Client: One arginine dominates the site we are discussing, on a helix of the small subunit of 3-isopropylmalate dehydratase, an enzyme of leucine biosynthesis. The binder is a 74-residue minibinder.

Target sequence: MRVWRYGDDINTDQLFPGKYTYTCATPEEIKPHLLEDLDPSFASEVREGDIIIAGKNFGCGSSREQPVVGLRAAGIRAIIAESFARIFYRAAINQGLILIECPGAVHAYREGDEILLDVERGELSVGGKRFTFPPLPEEILAIRRAGGLLPYTREKLREKRKSQE

Starting design: MDFDEDGAIKEGEFEEFFSEFVRLVERHGGTIYIYPEDDAEVFYFDPGDYLYIFVLLRDDDDAFVLLLRIRFRR

In silico complex, binder last:
Amino acid sequence: MRVWRYGDDINTDQLFPGKYTYTCATPEEIKPHLLEDLDPSFASEVREGDIIIAGKNFGCGSSREQPVVGLRAAGIRAIIAESFARIFYRAAINQGLILIECPGAVHAYREGDEILLDVERGELSVGGKRFTFPPLPEEILAIRRAGGLLPYTREKLREKRKSQE
Amino acid sequence: MDFDEDGAIKEGEFEEFFSEFVRLVERHGGTIYIYPEDDAEVFYFDPGDYLYIFVLLRDDDDAFVLLLRIRFRR
């Protein structure tokens, strides 16, 4: 697991450049351009289970879902930040990307620190220091497991139709 | 058997519900996502301690509505 550290006010254009908005639609088309301008090594080096750690107001800017689609497809397990832009948080719910607001952990993190994360228990260890955050509601975890809000909704529809037999 | 007809949201009941919901979302500055390929719409609003998510998914001749009310501890 690699930790990708960034600062405050990481906006959606830094996560995925605006020039690709109308030409990249699928996860496979989006992934190669992730953080192209901010950290050119990210797209080629990111691996399943990696974590982003950042400062305040992560995901500010536009409501485009493409940055979230890309980060989920690239295998980002979670983003830990001091705070998130509200519209980015909603996009993350739609796509089933886990966001963790934990200012204490962000402030404690130093380059090379190991991060141990238990999303279900709301527990986070950074460099051997322990932090807690409110456990995510079960609905959010279920949306993640289903692969996004729409897949989750389709599961609920299938369950309703079976119970009517 | 009327259960399938009564189990689905009738067009008139849907229109009344939807109109009230849209007014609530507008009052609280909610966010709308449209997914044409899925024939779906998603509405977000958070008037207080809860985040409300309303998913409208159209499938065949039916409209399926999922409402989530999520409390985030702070």
């Amino acid at each position: 697991m690699r930790v990708w550290r960034y600062g405050d006010d990481i906006n959606t254009d830094q996560l995925f450049p605006g020039k690709y908005t109308y030409t990249c639609a699928t996860p496979e088309e989006i992934k190669p351009h992730l953080l192209e301008d901010l950290d050119p090594s990210f797209a080629s080096e990111v691996r399943e289970g990696d974590i982003i750690i950042a400062g305040k107001n992560f995901g500010c800017g536009s409501s485009r879902e493409q940055p979230v689609v890309g980060l989920r497809a690239a295998g980002i397990r979670a983003i830990i930040a001091e705070s998130f832009a509200r519209i980015f948080y909603r996009a993350a719910i739609n796509q089933g990307l886990i966001l963790i607001e934990c200012p204490g952990a962000v402030h404690a993190y130093r380059e090379g620190d190991e991060i141990l994360l238990d999303v279900e228990r709301g527990e986070l260890s950074v460099g051997g220091k322990r932090f807690t955050f409110p456990p995510l509601p079960e609905e959010i975890l279920a949306i993640r497991r289903a692969g996004g809000l729409l897949p989750y909704t389709r599961e609920k529809l299938r369950e309703k139709r079976k119970s009517q037999e | 058997m009327d259960f399938d007809e009564d189990g689905a949201i009738k067009e008139g009941e849907f229109e009344e519900f939807f109109s009230e919901f849209v007014r609530l979302v507008e009052r609280h500055g909610g966010t709308i996502y449209i997914y044409p390929e899925d024939d779906a719409e998603v509405f977000y609003f958070d008037p207080g301690d809860y985040l409300y998510i309303f998913v409208l998914l159209r499938d065949d001749d039916d409209a399926f509505v999922l409402l989530l009310r999520i409390r985030f501890r702070r």

The arginine is target Arg90. What surrounds it, and what does the binder do there?

Consultant: Target Arg90 shares its helix with Arg86, Ile93 and Asn94. Binder Thr31 hydrogen-bonds to Arg90, binder Asp46 forms salt bridges with Arg86 and Arg90, and binder Tyr44 packs against the helix while hydrogen-bonding to Asn94 and the backbone of Arg90. Further along, the target offers a greasy patch around Leu149, Leu150 and Tyr152, then a basic stretch from Arg154 to Arg161. These structures, and every outcome below, are computed rather than measured, and may be mistaken.

Client: Take phenylalanine in place of Tyr33, tyrosine in place of Asp59 and methionine in place of Leu68, all on binder strands. Do they improve, impair or maintain binding?

Consultant: They likely impair it, by a large margin, so the starting design remains the parent. There, Tyr33 packs on target Glu65, Asp59 forms a salt bridge with target Arg161, and Leu68 packs on target Tyr152. The variant has no reliable modelled pose, so its new contacts can't be read. Losing the negative charge opposite Arg161 may contribute, but the three changes can't be separated.

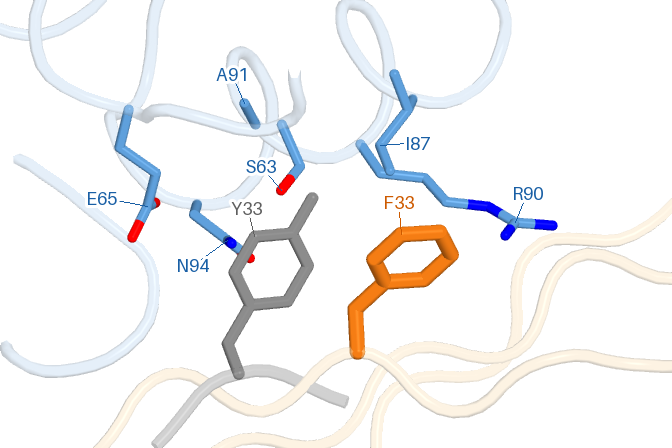
Phenylalanine in place of Tyr33, laid onto the earlier design's pose: old side chain gray, new one orange, and target residues including Glu65, Arg90 and Asn94 blue. Each close-up shows one of several predicted models, with close polar atoms joined by dashes; the text goes by what most predictions agree on, which may be fewer bonds.

Client: Now arginine in place of Tyr35, phenylalanine in place of Leu51 and tyrosine in place of Leu57. Is this variant's binding stronger or weaker?

Consultant: Weaker, and by a lot, according to the prediction; the parent stands. Tyr35 hydrogen-bonds to target Glu65 and Asn94 and also packs on Leu150. Leu51 only grazes Arg90 and Ile93, while Leu57 packs on Thr153 and Arg154. The model can't place the variant with confidence. Arginine's charge could suit Glu65, so the known contacts don't explain the size of the loss.

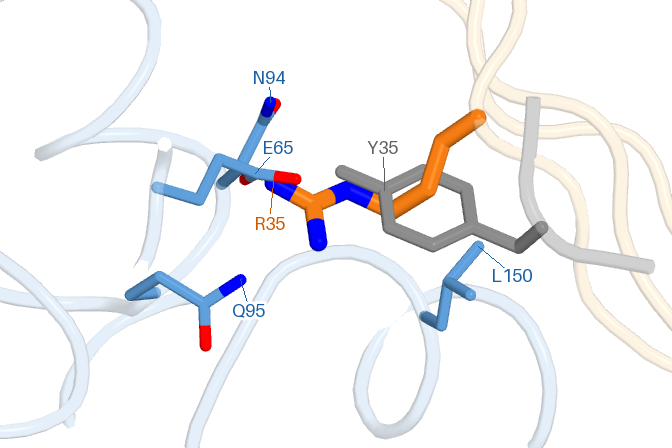
Arginine in place of Tyr35, laid onto the earlier design's pose, with target Glu65, Asn94, Gln95 and Leu150.

Client: For my report, a short answer, please: what is the expected effect of alanine in place of Val42, with glutamine in place of both Leu57 and Phe64?

Consultant: It is expected to diminish binding severely, and the parent is unchanged. Val42 packs on target Leu149, Leu57 on Thr153 and Arg154, and Phe64 on Thr153, Lys156, Leu157 and Lys160. No trustworthy pose emerges for the variant. All three substitutions give up greasy surface, which may be why it fares badly, though none can be blamed alone.

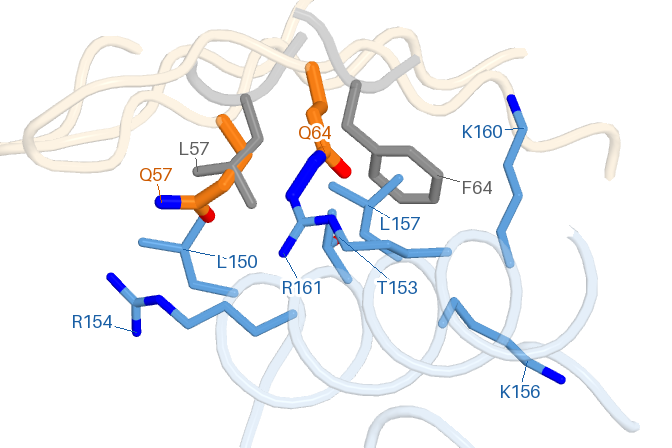
Glutamine in place of Phe64 and of Leu57, with target residues including Thr153, Arg154, Lys156 and Leu157.

Client: Assume histidine replaces Tyr35, valine replaces Asp38 in a loop, and tryptophan replaces Tyr44. Is binding to the target predicted to drop?

Consultant: Yes, it's predicted to drop sharply, and the parent stays. Tyr35 and Tyr44 both combine packing with hydrogen bonds, and both reach target Asn94. Asp38 packs on Leu150 and pairs its charge with Arg154, which its backbone also hydrogen-bonds. The variant's interface is left unresolved. Valine can't supply the charge that Asp38 offers Arg154, a plausible part of the loss.

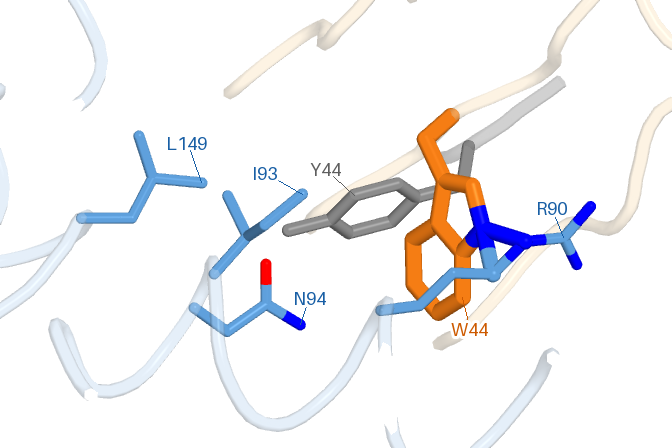
Tryptophan in place of Tyr44, with target Arg90, Ile93, Asn94 and Leu149.

Client: We would like to know whether the variant with tryptophan in place of Leu66 and tyrosine in place of Arg73 should be considered a downgrade from the running best.

Consultant: Yes, a large downgrade on the predictions, so nothing is carried forward. Leu66, on strand 4, packs on target Tyr152 and Thr153; Arg73, near the chain's end, makes only light contact with Pro134. Again, the model offers no dependable placement. Tryptophan's extra bulk may not fit where leucine does, but the pair was not tested separately.

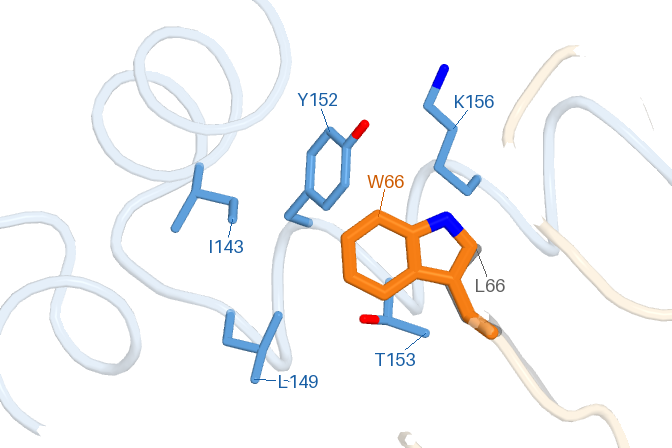
Tryptophan in place of Leu66, with target residues including Leu149, Tyr152, Thr153 and Lys156.

Client: Consider phenylalanine in place of Tyr33 once more, this time with histidine in place of Leu51. Does binding improve, suffer or hold?

Consultant: It likely improves, by a plain margin, and this variant becomes the parent. Tyr33 packs only on target Glu65, whereas Phe33 packs on Glu65, Arg90, Ala91 and Asn94. Leu51's slight touch on Arg90 and Ile93 gives way to a histidine with no steady contact. The wider packing of an aromatic ring without a hydroxyl may help, though the credit is shared. Phe33 also appeared in the first variant, so it isn't enough by itself to sink a design.

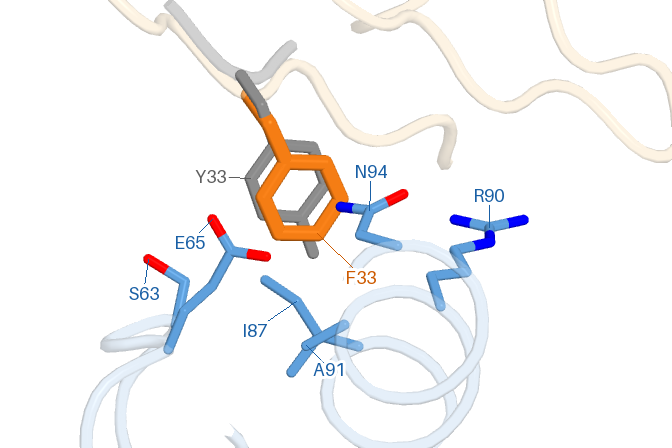
Phenylalanine in place of Tyr33, with target residues including Glu65, Arg90, Ala91 and Asn94.

Client: From that parent, pick the right word for glutamine in place of Tyr44, valine in place of Ile53 and glutamine in place of Arg73: stronger or weaker?

Consultant: Stronger, by a plain predicted margin, and all three substitutions are carried forward. Gln44 keeps the hydrogen bonds to target Asn94 and the backbone of Arg90, and still packs on Arg90, but gives up Tyr44's packing on Ile93 and Asn94. Val53 packs on Leu149, which Ile53 only brushed. Residue 73 touches Pro134 lightly either way. A smaller polar side chain at 44 may suffice here, but no single change earns the credit.

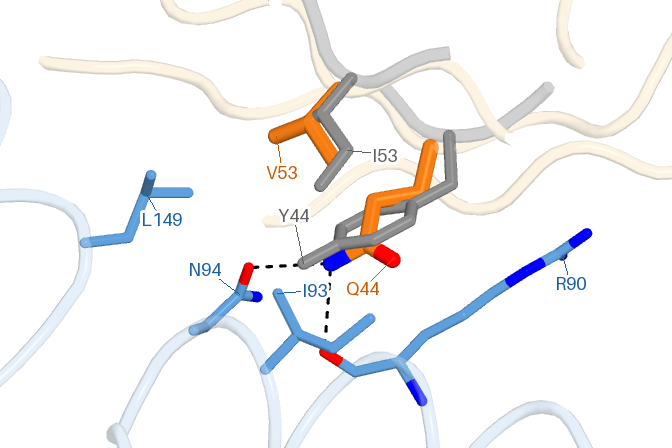
Glutamine in place of Tyr44 and valine in place of Ile53, with target Arg90, Ile93, Asn94 and Leu149.

Client: Next, three charge reversals: arginine in place of Glu11 and glutamate in place of Arg27, both on the helix, and glutamate in place of Arg69 on strand 4. What is the expected effect?

Consultant: Binding is expected to diminish greatly, leaving the parent in place. Neither Glu11 nor Arg27 has a steady target contact, and Arg69 just reaches target Glu139. The variant's pose is too uncertain to interpret. A glutamate at 69 would set like charges near each other, which may hurt, but the contacts say nothing about the two helix changes.

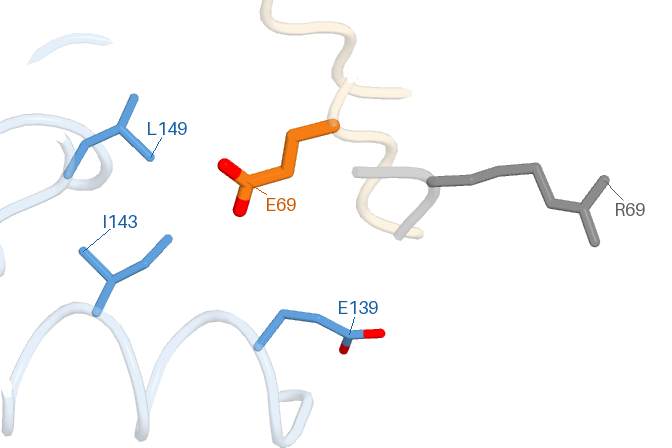
Glutamate in place of Arg69, laid onto the earlier design's pose, with target Glu139, Ile143 and Leu149.

Client: Suppose valine replaces Leu57, proline replaces Asp59 and histidine replaces Phe64. Is a drop in binding predicted?

Consultant: Yes, a steep one, and the parent holds. Leu57 packs on target Thr153 and Arg154, Asp59 packs on Leu157 and pairs with Arg161, and Phe64 covers Thr153, Lys156, Leu157 and Lys160. What replaces those contacts can't be told, as the model is unsure of the pose. Proline has no charge to offer Arg161, one likely cost among three changes.

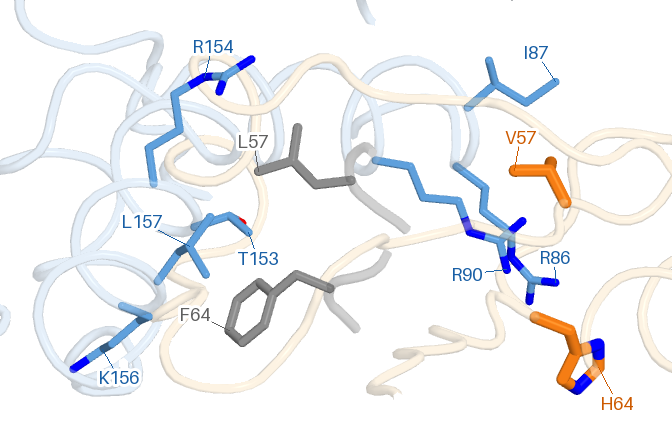
Histidine in place of Phe64 and valine in place of Leu57, laid onto the earlier design's pose, with target residues including Thr153, Arg154, Lys156 and Leu157.

Client: Is the variant with glutamate in place of Gly30 and leucine in place of Gln44 a downgrade, or not?

Consultant: A downgrade, and a large one by prediction; the parent keeps its place. Gly30, in a loop, lies lightly against target Arg90. Gln44 packs on Arg90 and hydrogen-bonds to its backbone and to Asn94. The variant yields no firm pose. Leucine's side chain can't form hydrogen bonds, which may matter at 44, though Glu30 could also be involved.

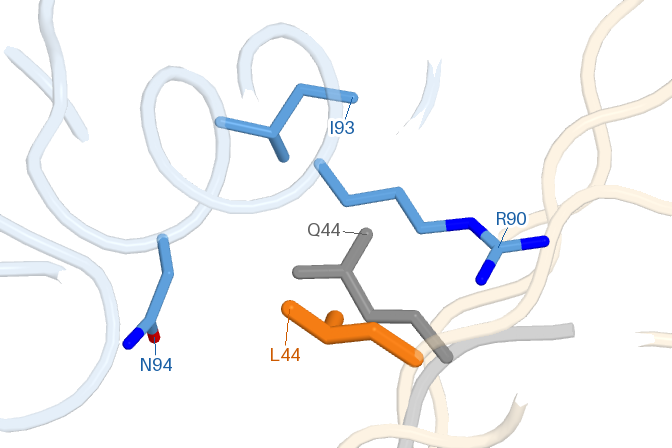
Leucine in place of Gln44, with target Arg90, Ile93 and Asn94.

Client: What about methionine in place of Gln44, leucine in place of His51 and leucine in place of Ile70: improve, impair or maintain?

Consultant: Likely impair, heavily, so the parent remains. This time the pose can be read, and it shifts. Met44 packs on target Arg90, Ile93 and Asn94 but loses Gln44's hydrogen bonds. Leu51 adds Ile93 to His51's packing on Arg90, and Leu70 trades Pro137 for Ile140, keeping Glu139. Elsewhere, Thr31 and the backbone of Gly29 lose hydrogen bonds to Arg90, and Phe33 loses Glu65. Binder Asp39 gains a salt bridge with Arg154, while Glu37 and Val42 gain packing on Leu150. The lost polar contacts around Arg90 may outweigh these gains.

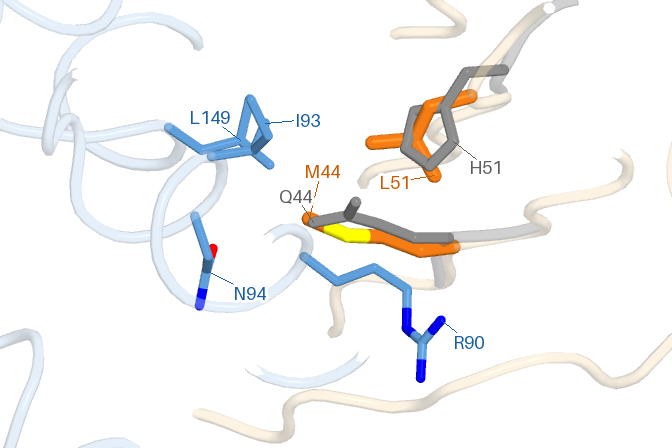
Methionine in place of Gln44 and leucine in place of His51, with target Arg90, Ile93, Asn94 and Leu149.

Client: With threonine in place of Ala40, proline in place of Gln44 and glutamine in place of Asp59, is binding stronger or weaker?

Consultant: Weaker, with a large predicted loss, and the parent is retained. Ala40 packs on target Leu150, Gln44 holds Arg90 and Asn94 as before, and Asp59 pairs with Arg161. The model reaches no settled pose. Proline lacks glutamine's polar side chain, and glutamine lacks aspartate's charge; either could contribute, as could the change at 40.

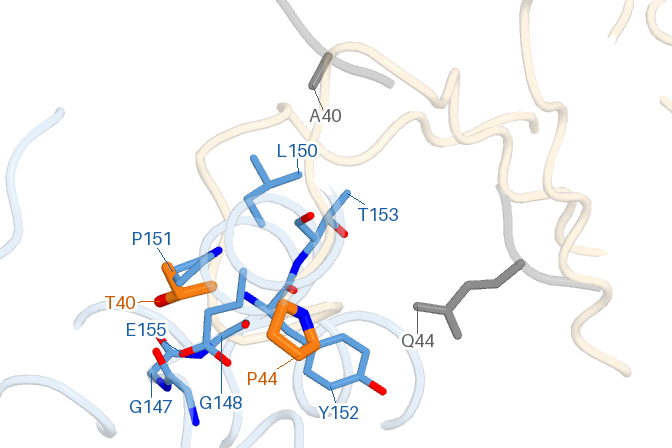
Proline in place of Gln44 and threonine in place of Ala40, laid onto the earlier design's pose, with target residues including Leu150, Tyr152 and Thr153.

Client: Another short answer for the report: what should we expect from threonine in place of Asp38 and lysine in place of Val55?

Consultant: Expect much weaker binding, with no change of parent. Asp38 packs on target Leu150 and forms a salt bridge with Arg154, and Val55 packs on Leu149 and Thr153. The variant can't be placed confidently. Threonine removes a negative charge facing Arg154, and lysine brings a positive charge to a greasy contact. Both are plausible costs, untested individually.

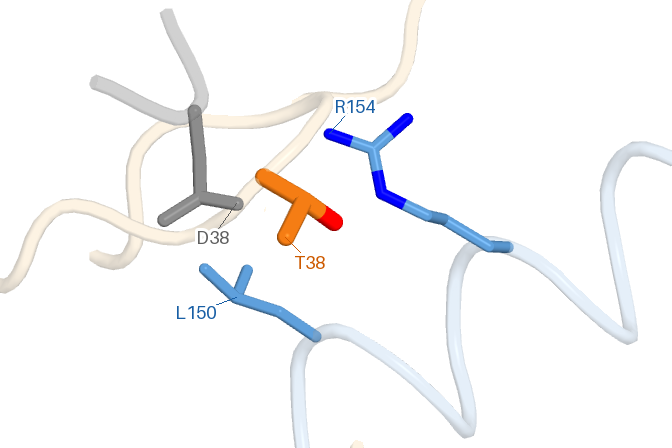
Threonine in place of Asp38, laid onto the earlier design's pose, with target Leu150 and Arg154.

Client: Assume valine in place of Ile9, tyrosine in place of Phe17 and aspartate in place of Thr31. Does predicted binding drop?

Consultant: No, it's predicted to rise by a plain margin, and the variant becomes the parent with all three substitutions. Thr31 hydrogen-bonds to target Arg90; Asp31 forms a salt bridge with it and packs on Ile87 and Arg90. Phe33 gains Ile87 and loses Asn94. Residues 9 and 17 have no steady target contact before or after. Opposite charges at 31 and Arg90 are the likeliest reason, but the other two changes can't be excluded.

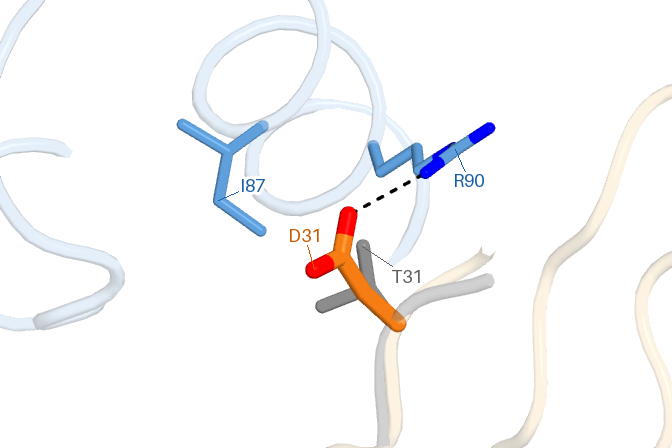
Aspartate in place of Thr31, with target Ile87 and Arg90.

Client: Now glutamate in place of Asp6, phenylalanine in place of Glu41 and leucine in place of Ile70. A downgrade from the running best?

Consultant: No, essentially a lateral move in the predictions, and the parent is kept. The backbone of Asp6 hydrogen-bonds to target Lys160; Glu6 loses that and sits near Glu139, a like charge. Residue 41 has no steady contact either way. Leu70 keeps Pro137 and Glu139 and adds Ile140, while Asp59 loses its salt bridge with Arg161. The added packing may offset the losses.

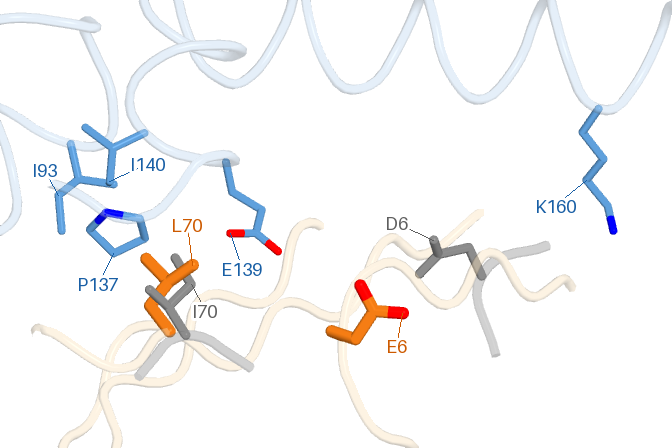
Leucine in place of Ile70 and glutamate in place of Asp6, with target Ile93, Pro137, Glu139, Ile140 and Lys160.

Client: Leucine in place of Ile70 again, now with proline in place of Arg71. Improve, impair or maintain?

Consultant: Likely impair, by a wide margin; the parent stays. Leu70 exchanges target Pro137 for Ile140, and Pro71 packs on Pro137, which Arg71 scarcely met. Phe72 gains Arg86, Glu37 gains Leu150, and Asp39 gains a salt bridge with Arg154. But Asp31 loses all its contacts with Ile87 and Arg90, including the salt bridge. That lost charge pairing may dominate.

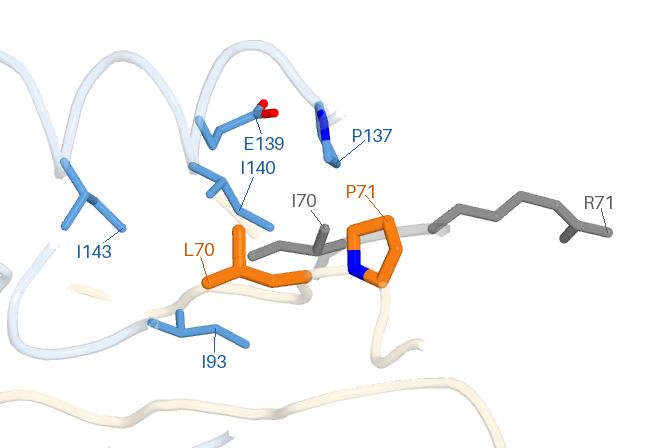
Leucine in place of Ile70 and proline in place of Arg71, with target Ile93, Pro137, Glu139, Ile140 and Ile143.

Client: And glutamate in place of Asp6, methionine in place of Leu57 and leucine in place of Ile70: stronger or weaker?

Consultant: Weaker, by a large predicted margin, and the parent is kept. Glu6 loses the backbone hydrogen bond to target Lys160. Met57 packs on Thr153 as well as Arg154, and Leu70 moves from Pro137 and Glu139 to Ile93 and Ile140. The pose shifts: Asp31 again loses Ile87 and Arg90, while Glu37 gains Leu150 and Asp39 pairs with Arg154. Losing Asp31's salt bridge may again be costly, whichever substitution sets off the shift.

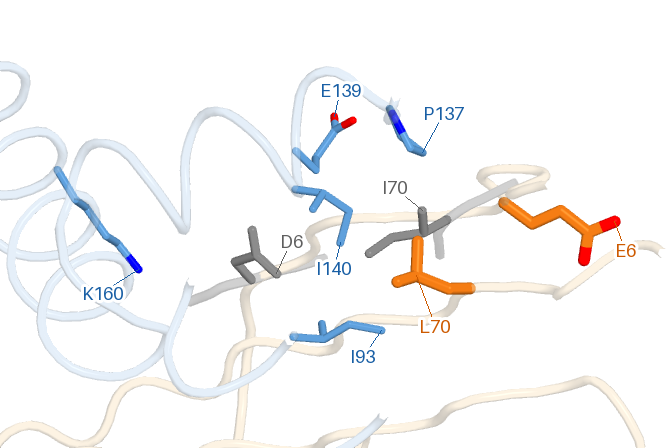
Leucine in place of Ile70 and glutamate in place of Asp6, with target Ile93, Pro137, Glu139, Ile140 and Lys160.

Client: That is the last variant. Which design is best overall?

Consultant: The parent that gained Asp31. It is predicted to bind far better than the starting design, and its modelled interface is confident. It carries Val9, Tyr17, Asp31, Phe33, Gln44, His51, Val53 and Gln73.

Final design: MDFDEDGAVKEGEFEEYFSEFVRLVERHGGDIFIYPEDDAEVFQFDPGDYHYVFVLLRDDDDAFVLLLRIRFQR

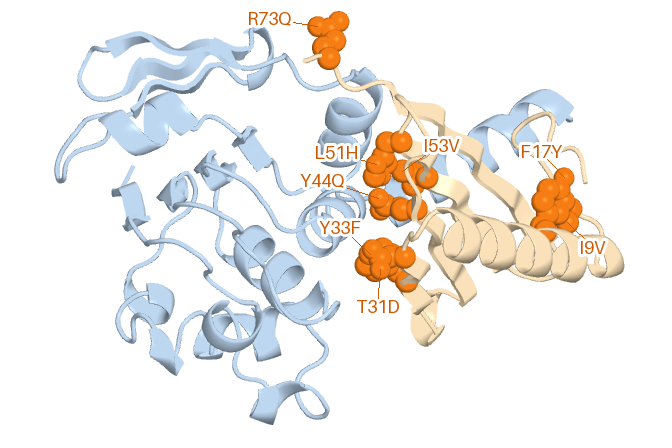
The whole final complex, target pale blue and binder pale orange, with the side chains that differ from the start as orange spheres.

Client: What, then, does this target want from a binder?

Consultant: Around target Arg90, the predictions favor negative charge and compact polar groups. Asp31 and Asp46 both pair with Arg90 in the final design. At 44, glutamine keeps the key hydrogen bonds; variants with tryptophan, leucine, methionine or proline there all fare far worse, though always alongside other changes. Phe33 serves as an aromatic packing residue, and Tyr35 is best left alone on present evidence.

Along the basic stretch, acids at 38 and 59 answer Arg154 and Arg161. Every variant that replaces either one loses heavily, again in combination. Between them, the greasy patch calls for modest hydrophobic side chains: Ala40, Val42, Val53, Val55, Leu57, Leu66 and Leu68, with Phe64 against Leu157. Polar, charged or much bulkier replacements here are poor bets.

At the far edge, Ile70 and Phe72 cover Pro137 and its neighbors. Leucine at 70 ranges from level to far worse depending on its companions, so it offers no clear gain. Above all, the predictions favor avoiding changes that pull Asp31 off Arg90: new contacts elsewhere don't make up for it in either variant where that happens.